# Editing a minibinder against an E. coli DUF4376 protein

The target is a DUF4376 domain-containing protein from Escherichia coli, possibly just one domain of it.

Target sequence: MWKKISNPQWADKDHTAVNCMVKFEHIEQAVPFTATASDTEAYGRDIYAACLRGEAGEIAEYVQPSISPEKARETQNRRDQRLA

The site combines strands, loops and helical segments, with exposed hydrophobic side chains next to acidic ones. The binder is a 64-residue, three-helix design that starts with its first two helices against this surface.

Starting binder: DQELLKKAVEVYESEPFKNAEQRQKFFKALKFFINAILSGEKIDEEEFRKIAKEFKEVLREILQ

Folding the sequences together gives this model.
């Protein structure tokens, strides 16, 4: 059973999952958790619902994409035409 | 077990993930480990050890 949820933050732009830290009763330290409405475990669905009800405060907006690095801009660059 | 969780928290806070797939693998493995801990005495000790070992390997891959 969990006792406290903190630092809730959307895990994606579509708001389908919430990242947070959860203090479970039998675990000495808070652990990271990703909560969804479709979690296979009842306690996971409970954590998601609590986040949506605001019991852990406002859910922070999605931040920090870990997507592949963007390509350097290559369209019309101002490099002196290396070409002929 | 508490030591392994402590390492998991350090990984989460440092966010060393190379891509979204690695991040998802971390959270999936972590959830399996949390479920094993919460199962308490319902889970066989050998099965618990296997789950913990798999999570340690996931952490090792992320931290290398």

Nothing here is measured: all structures and effects are predicted. Every edit is to the binder, and each candidate is built on, and compared with, the best design so far.

Candidate 1 is Leu5→Phe + Asn35→Gln. Leu5, in helix 1, rests on target Ile27 and Val31, while Asn35, in helix 2, meets target Glu41 and hydrogen-bonds to Tyr43. With these edits, the modelled complex seems about as tightly bound, and neither is kept. Phe5 adds target Gln29, Gln35 moves its hydrogen bond to Glu41, and binder Phe27 loses target Pro32. Gains and losses may cancel.

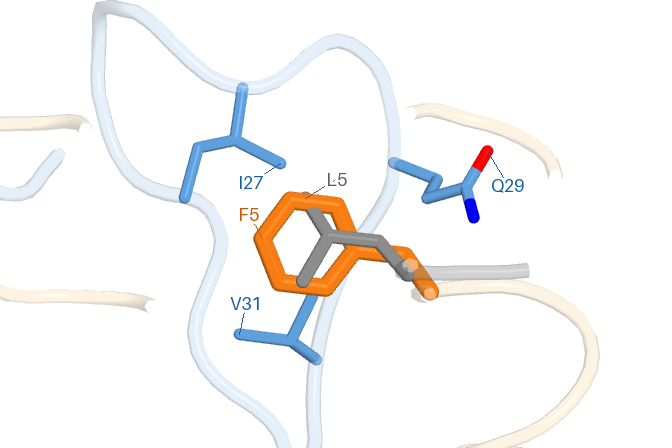
Leu5→Phe beside target Ile27, Gln29 and Val31, with the old side chain gray, the new one orange and target residues blue. The close-ups each come from a single predicted structure, whose polar contacts are dashed; the text goes by what most predictions agree on, which may be fewer bonds.

Candidate 2 is Arg23→Pro, early in helix 2, where the arginine only grazes target Asn19. The predicted effect on binding is roughly neutral, so Arg23 stays. Proline makes no lasting contact, although binder Phe26, Phe27 and Lys31 gain some. In this pose the arginine probably has little to lose.

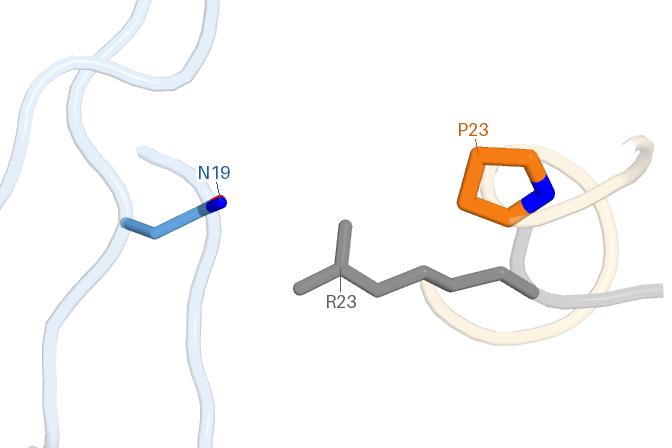
Arg23→Pro near target Asn19.

Candidate 3 is Leu38→Met. This leucine, late in helix 2, lies against target Phe24 and Tyr43. Should the binder carry methionine, its affinity is expected to hold about steady, and the edit is set aside. Met38 keeps both aromatic partners and reaches target Met1. One hydrophobic side chain apparently serves as well as the other.

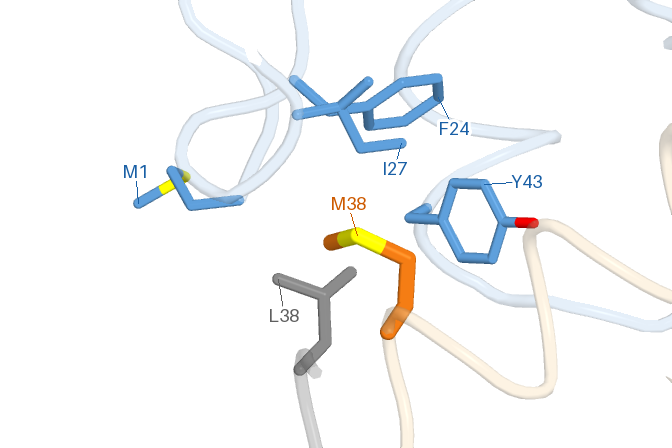
Leu38→Met with target Met1, Phe24, Ile27 and Tyr43.

Candidate 4 is Glu15→Lys + Leu38→Val. Glu15 is a loop residue with no regular partner on the target, and Leu38 sits on target Phe24 and Tyr43. The variant's predicted affinity comes out about even, so neither edit goes forward. Lys15 also stays clear of the target, while Val38 still reaches both rings, suggesting some latitude in size here.

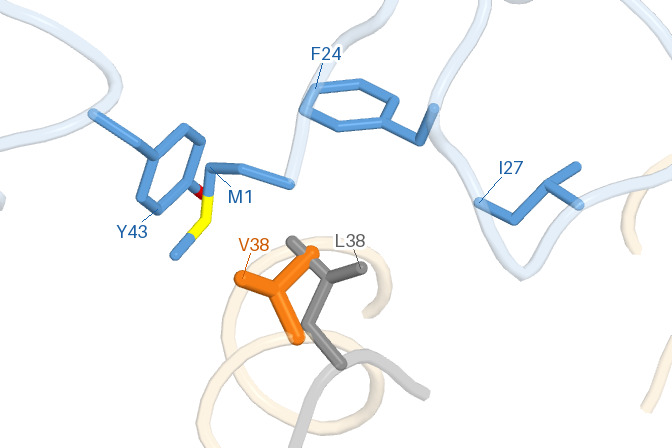
Leu38→Val with target Met1, Phe24, Ile27 and Tyr43.

Candidate 5 is Phe27→Met, in the middle of helix 2, where the ring leans on target Pro32. The computed effect on binding is favorable, making this the best design so far. Met27 runs along target Pro32, Phe33 and Thr34, and the binder shifts. Its Arg23 now hydrogen-bonds to the backbone of target Val63 and touches Pro65, while its Leu38 adds target Ile27. A flexible chain probably follows this strand better than a rigid ring.

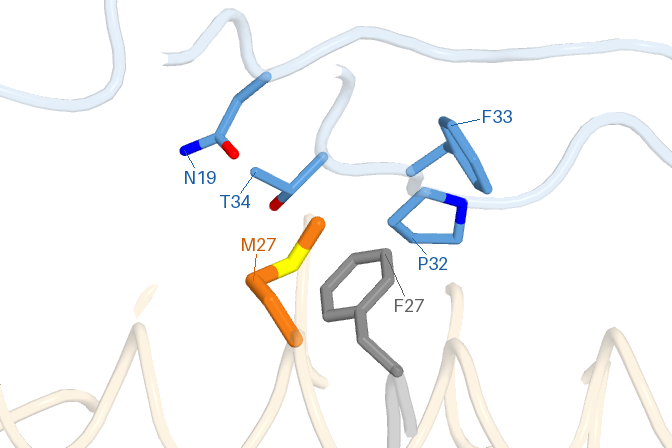
Phe27→Met among target Asn19, Pro32, Phe33 and Thr34.

Candidate 6 is Lys6→Ser + Lys18→Arg. Lys6, in helix 1, brushes target Gln29, and the loop residue Lys18 skims target Pro65, Ser66 and Ile67. With this pair, the modelled complex seems more tightly bound, and both edits are carried forward. Ser6 hydrogen-bonds to Gln29, while Arg18 remains a light contact. New hydrogen bonds also join binder Gln2 to target Glu28 and binder Lys31 to the backbone of target Thr34. These bonds plausibly help, but the credit cannot be divided between the edits.

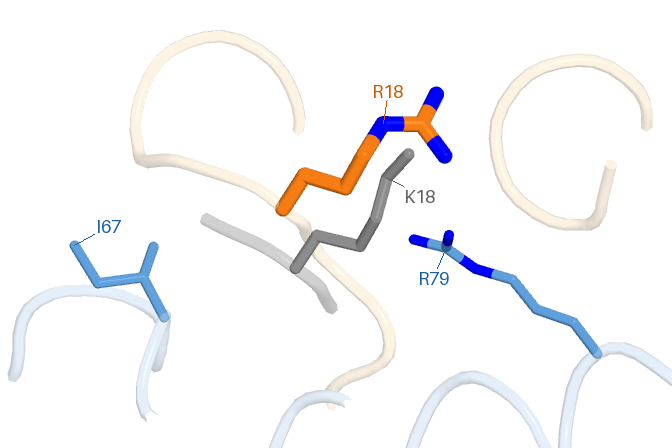
Lys18→Arg near target Ile67 and Arg79.

Candidate 7 is Ala8→Phe + Glu10→Trp, both in helix 1. Ala8 just reaches target Pro32, and Glu10 has no consistent contact. The predicted effect on binding is a large reduction, and the pair is dropped. Neither ring finds a stable partner, and binder Gln2 and Arg23 lose their hydrogen bonds to the target. The added bulk may disturb how the binder sits, though either edit could be responsible.

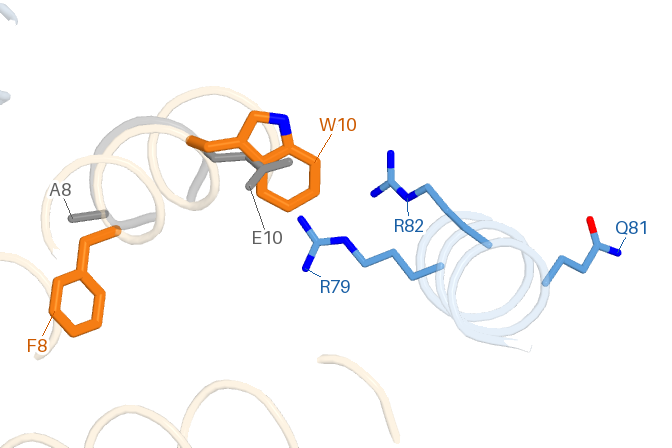
Ala8→Phe + Glu10→Trp, with target Arg79, Gln81 and Arg82.

Candidate 8 is Ile34→Thr. This helix 2 isoleucine bridges target Phe24 and Val31. Should the binder carry threonine, its affinity is predicted to fall, so Ile34 remains. Thr34 keeps only Phe24, and binder Lys31 loses its hydrogen bond to the target backbone. A smaller, polar side chain is likely a poor match for this oily patch.

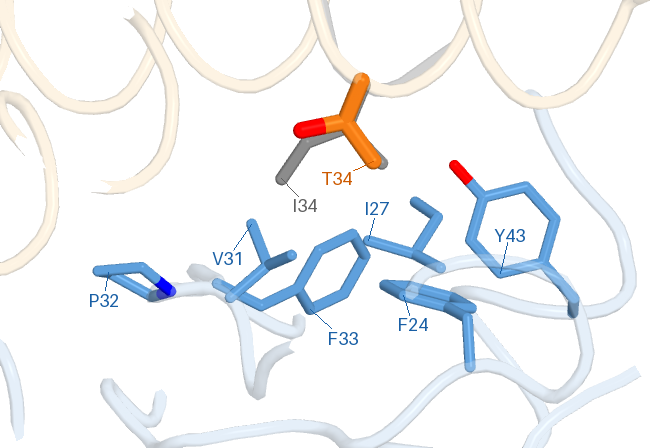
Ile34→Thr amid target Phe24, Ile27, Val31, Pro32, Phe33 and Tyr43.

Candidate 9 is Val9→Gln, at a helix 1 position that touches target Met21. The variant's computed affinity comes out behind, and Val9 is retained. Gln9 still meets Met21, but the bond from binder Lys31 to target Thr34 disappears. The contacts explain this only partly; an amide may simply be a worse neighbor for methionine.

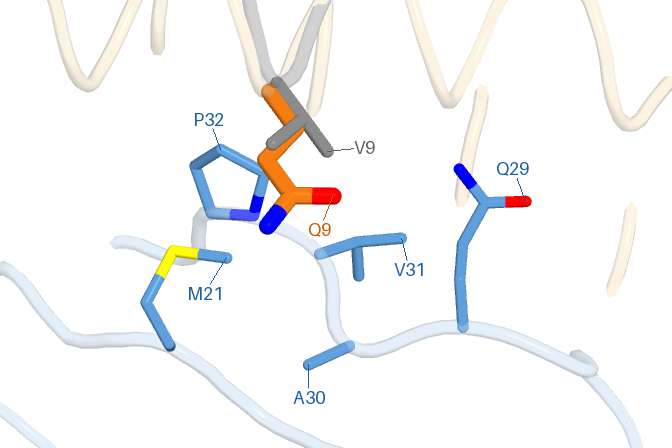
Val9→Gln with target Met21, Gln29, Ala30, Val31 and Pro32.

Candidate 10 is Leu5→Gln + Leu38→Ala. Leu5 now rests on target Val31, and Leu38 nestles among target Met1, Phe24, Ile27 and Tyr43. The predicted effect on binding is strongly unfavorable, and both leucines stay. Gln5 moves to target Ile27, and Ala38 hardly reaches even Met1. The pose shifts, and binder Arg23 loses target Val63 and Pro65. Removing two hydrophobic anchors probably unseats the binder, but their separate costs are unknown.

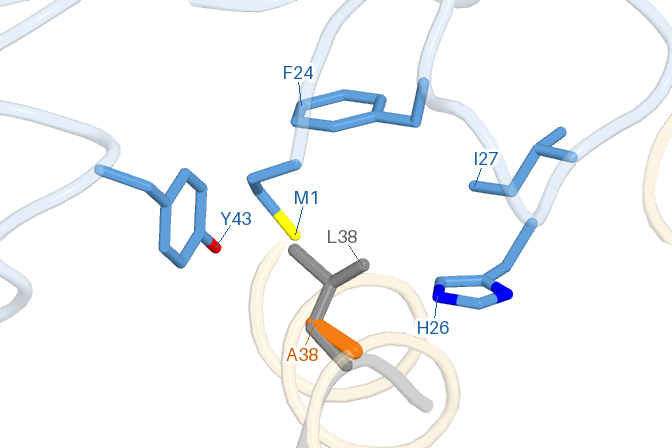
Leu38→Ala with target Met1, Phe24, His26, Ile27 and Tyr43.

Candidate 11 is Leu5→Pro, again at the helix 1 contact with target Val31. With proline, the modelled complex seems more loosely bound, and the edit is discarded. Pro5 touches target Ile27 instead, the binder shifts, and hydrogen bonds from its Gln2, Ser6 and Arg23 are lost. Proline has no backbone NH to support a helix and may distort the segment that lines up Gln2 and Ser6.

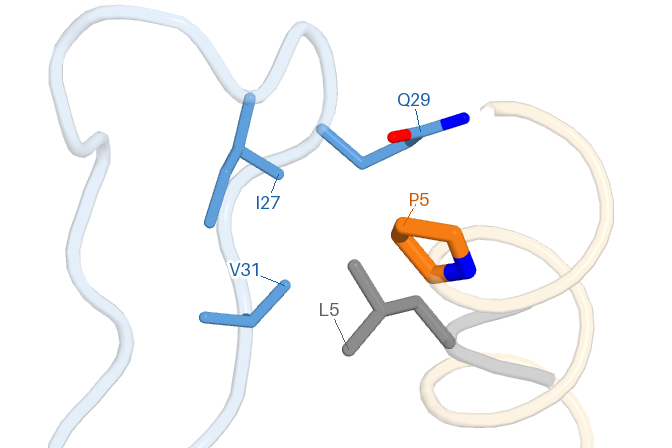
Leu5→Pro beside target Ile27, Gln29 and Val31.

Candidate 12 is Lys7→Pro + Lys56→Gln, in helices 1 and 3. Neither lysine touches the target with any regularity. The computed effect on binding is a steep reduction, so neither edit is kept. The new residues find no partners either, yet hydrogen bonds from binder Gln2 and Lys31 vanish. Proline disrupting helix 1 is the likelier cause, although it is not tested alone.

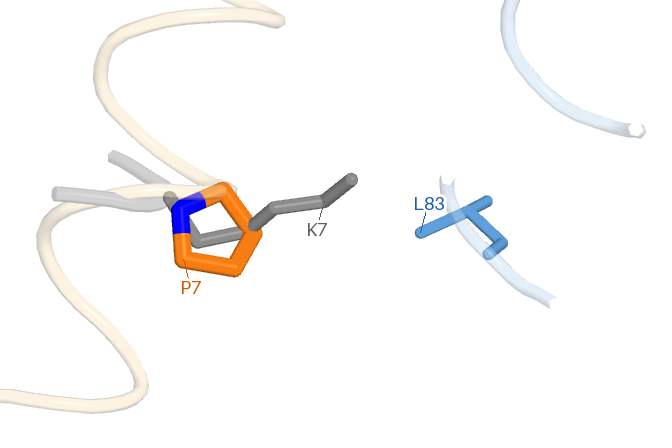
Lys7→Pro near target Leu83.

Candidate 13 is Asn19→Thr + Arg23→Gln. Binder Asn19, in a loop, grazes target Pro65, while Arg23 lies against that proline and hydrogen-bonds to the backbone of target Val63. Should the binder carry both edits, its affinity is expected to fall, and they are left behind. The Pro65 contacts survive, but the Val63 bond is gone, as is the one from binder Lys31 to target Thr34. Glutamine may be too short to do the job arginine acquired in candidate 5, though Thr19 could also contribute.

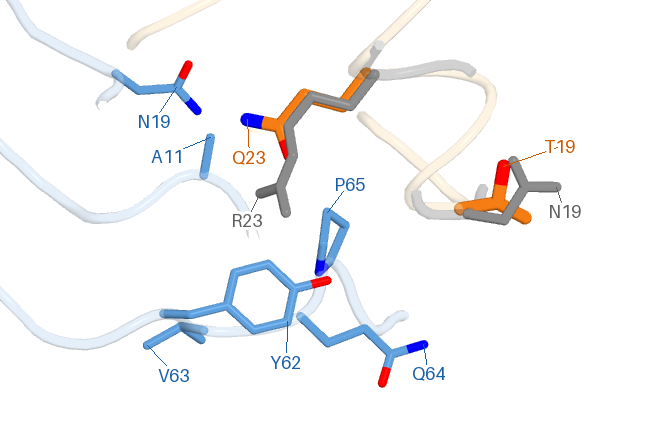
Asn19→Thr + Arg23→Gln with target Ala11, Asn19, Tyr62, Val63, Gln64 and Pro65.

Candidate 14 is Pro16→Leu, in the loop after helix 1, where proline has no steady partner on the target. The variant's predicted affinity comes out ahead, and it becomes the best design so far. Leu16 settles against target Lys71, which also hydrogen-bonds to the backbone of binder Ser14. Leucine suits the hydrocarbon stem of a lysine, and removing proline may free the loop to approach this target helix.

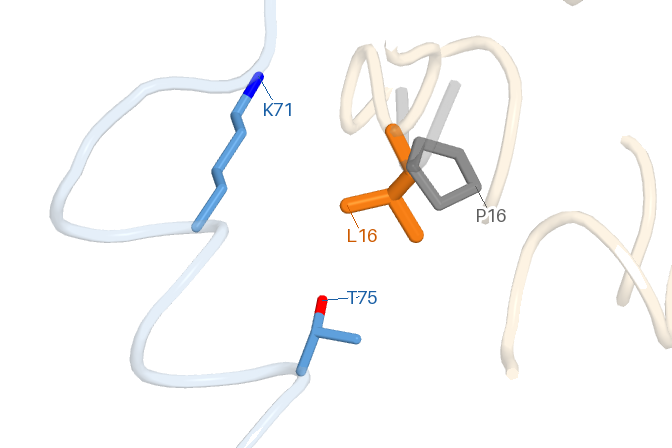
Pro16→Leu against target Lys71 and Thr75.

Candidate 15 is Lys7→Leu, replacing a helix 1 residue that makes no lasting contact. The predicted effect on binding is essentially null, and Lys7 stays. Leu7 does reach target Arg82 and Leu83, but these lie at the very end of the chain, perhaps too exposed or mobile to offer much grip.

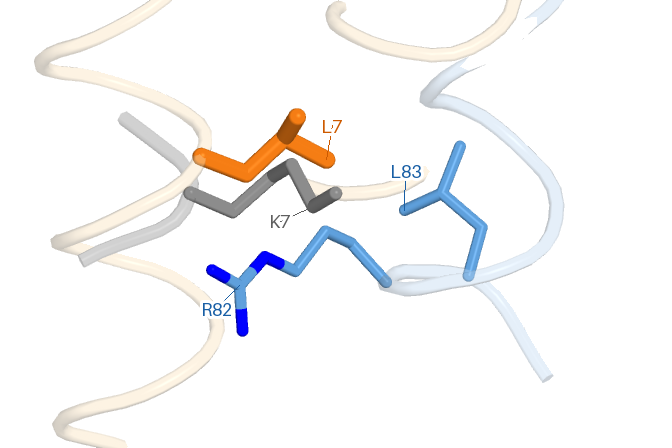
Lys7→Leu with target Arg82 and Leu83.

Candidate 16 is Lys7→Leu + Arg60→Glu. Like Lys7, Arg60 in helix 3 has no regular target partner. With both edits, the modelled complex seems about as tightly bound, so they are not adopted. Leu7 meets target Arg82, and Glu60 meets target Leu83. Again, contact with the target's tail appears to add little.

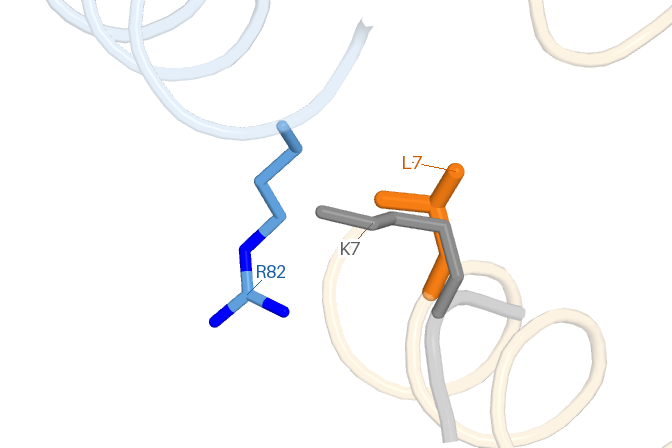
Lys7→Leu beside target Arg82.

Candidate 17 is Ser14→Glu + Ala20→Gly. Ser14 closes helix 1 with a backbone hydrogen bond to target Lys71, and Ala20 opens helix 2 against target Pro65. The predicted effect on binding is a reduction, and the pair is set aside. Glu14 forms a salt bridge and a backbone hydrogen bond with target Arg78, but Gly20 loses contact. Binder Val9 leaves target Met21, and binder Arg23 leaves target Val63 and Pro65. The new charge pair may draw the binder away from more useful contacts.

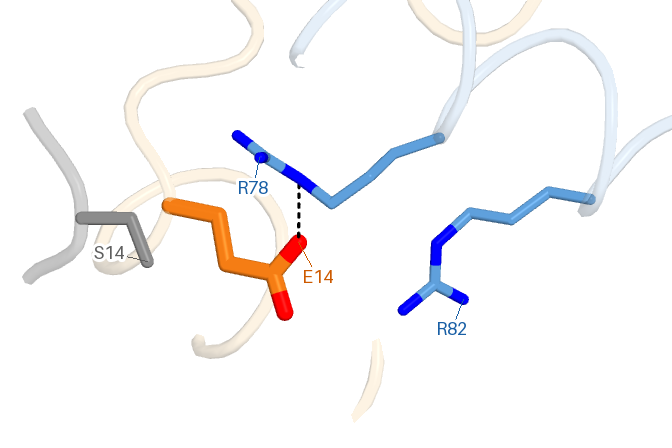
Ser14→Glu with target Arg78 and Arg82.

Candidate 18 is Arg60→Glu alone, at the helix 3 position that lacks a steady target contact. Should the binder carry it, its affinity is predicted to stay about level, and Arg60 is retained. Glu60 finds no partner here, which probably explains why reversing the charge matters so little.

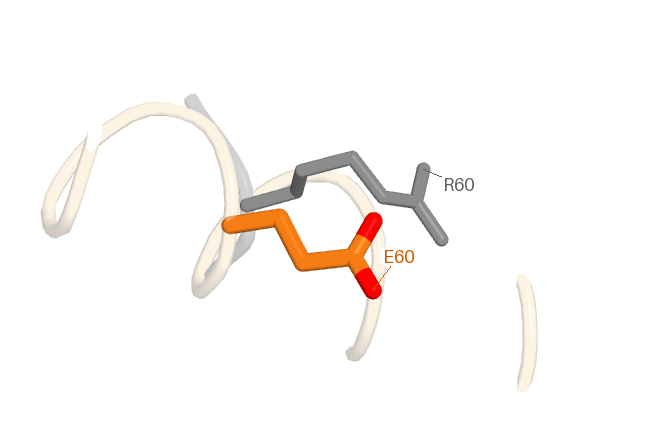
Arg60→Glu, with no target residue close enough to draw.

Candidate 19 is Ala20→Gly + Asn35→Val, both in helix 2. Ala20 touches target Pro65, and Asn35 hydrogen-bonds to target Tyr43. The variant's computed affinity comes out ahead, and both edits are kept. Gly20 only skims Pro65, and Val35 gives up the hydrogen bond to lie against target Glu41. Binder Met27 adds target Asn19, and binder Ile34 adds target Phe33, so helix 2 may be seated more snugly. Ala20→Gly also appears in the less favored candidate 17, which hints that valine helps, but neither edit is isolated.

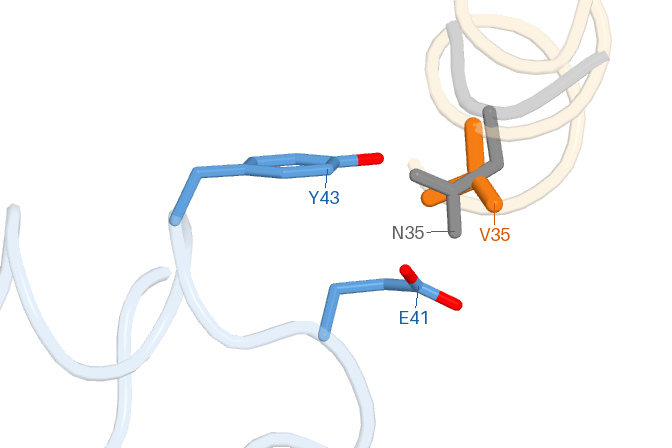
Asn35→Val beside target Glu41 and Tyr43.

Candidate 19 is the best design overall, carrying Lys6→Ser + Pro16→Leu + Lys18→Arg + Ala20→Gly + Phe27→Met + Asn35→Val. It is predicted to bind far better than the starting design, with a confidently modelled interface.

Final binder: DQELLSKAVEVYESELFRNGEQRQKFMKALKFFIVAILSGEKIDEEEFRKIAKEFKEVLREILQ

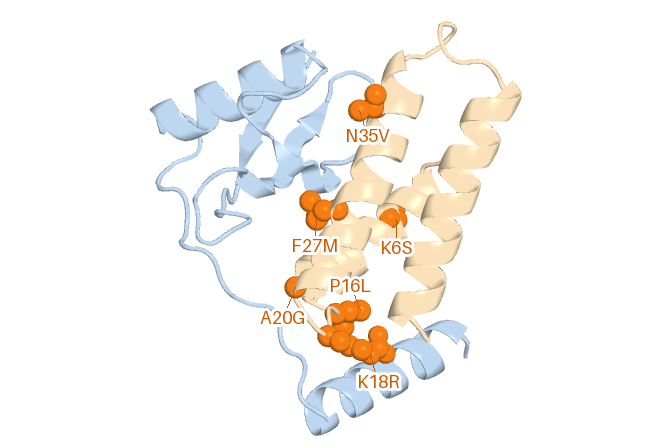
The whole final complex, with the target pale blue, the binder pale orange and side chains that differ from the start as orange spheres.

So what does this target want? The predictions favor a hydrophobic face on helix 2, with flexible methionine at binder position 27 along target Pro32 to Thr34 and isoleucine at 34 over target Phe24 and Val31. Position 38 suits a hydrophobic side chain against target Phe24 and Tyr43, with leucine, methionine and valine comparable in the early pose. Valine works at 35, at least alongside Gly20. Binder Leu5 and Val9 extend the nonpolar face to target Val31 and Met21, and Leu16 reaches a target helix, ending up on Thr75.

Around that core, the models favor well-placed polar groups. Binder Gln2 and Ser6 bond to the target's Glu28–Gln29 loop, long Arg23 reaches the backbone of target Val63, and binder Lys31 engages target Thr34 and Asp39.

The predictions argue against proline in helix 1, paired bulky rings at binder positions 8 and 10, and polar or very small replacements for the hydrophobic anchors. Contacts with the target's tail bring no clear predicted gain, and a new salt bridge appears not to be worth having if established contacts are lost with it.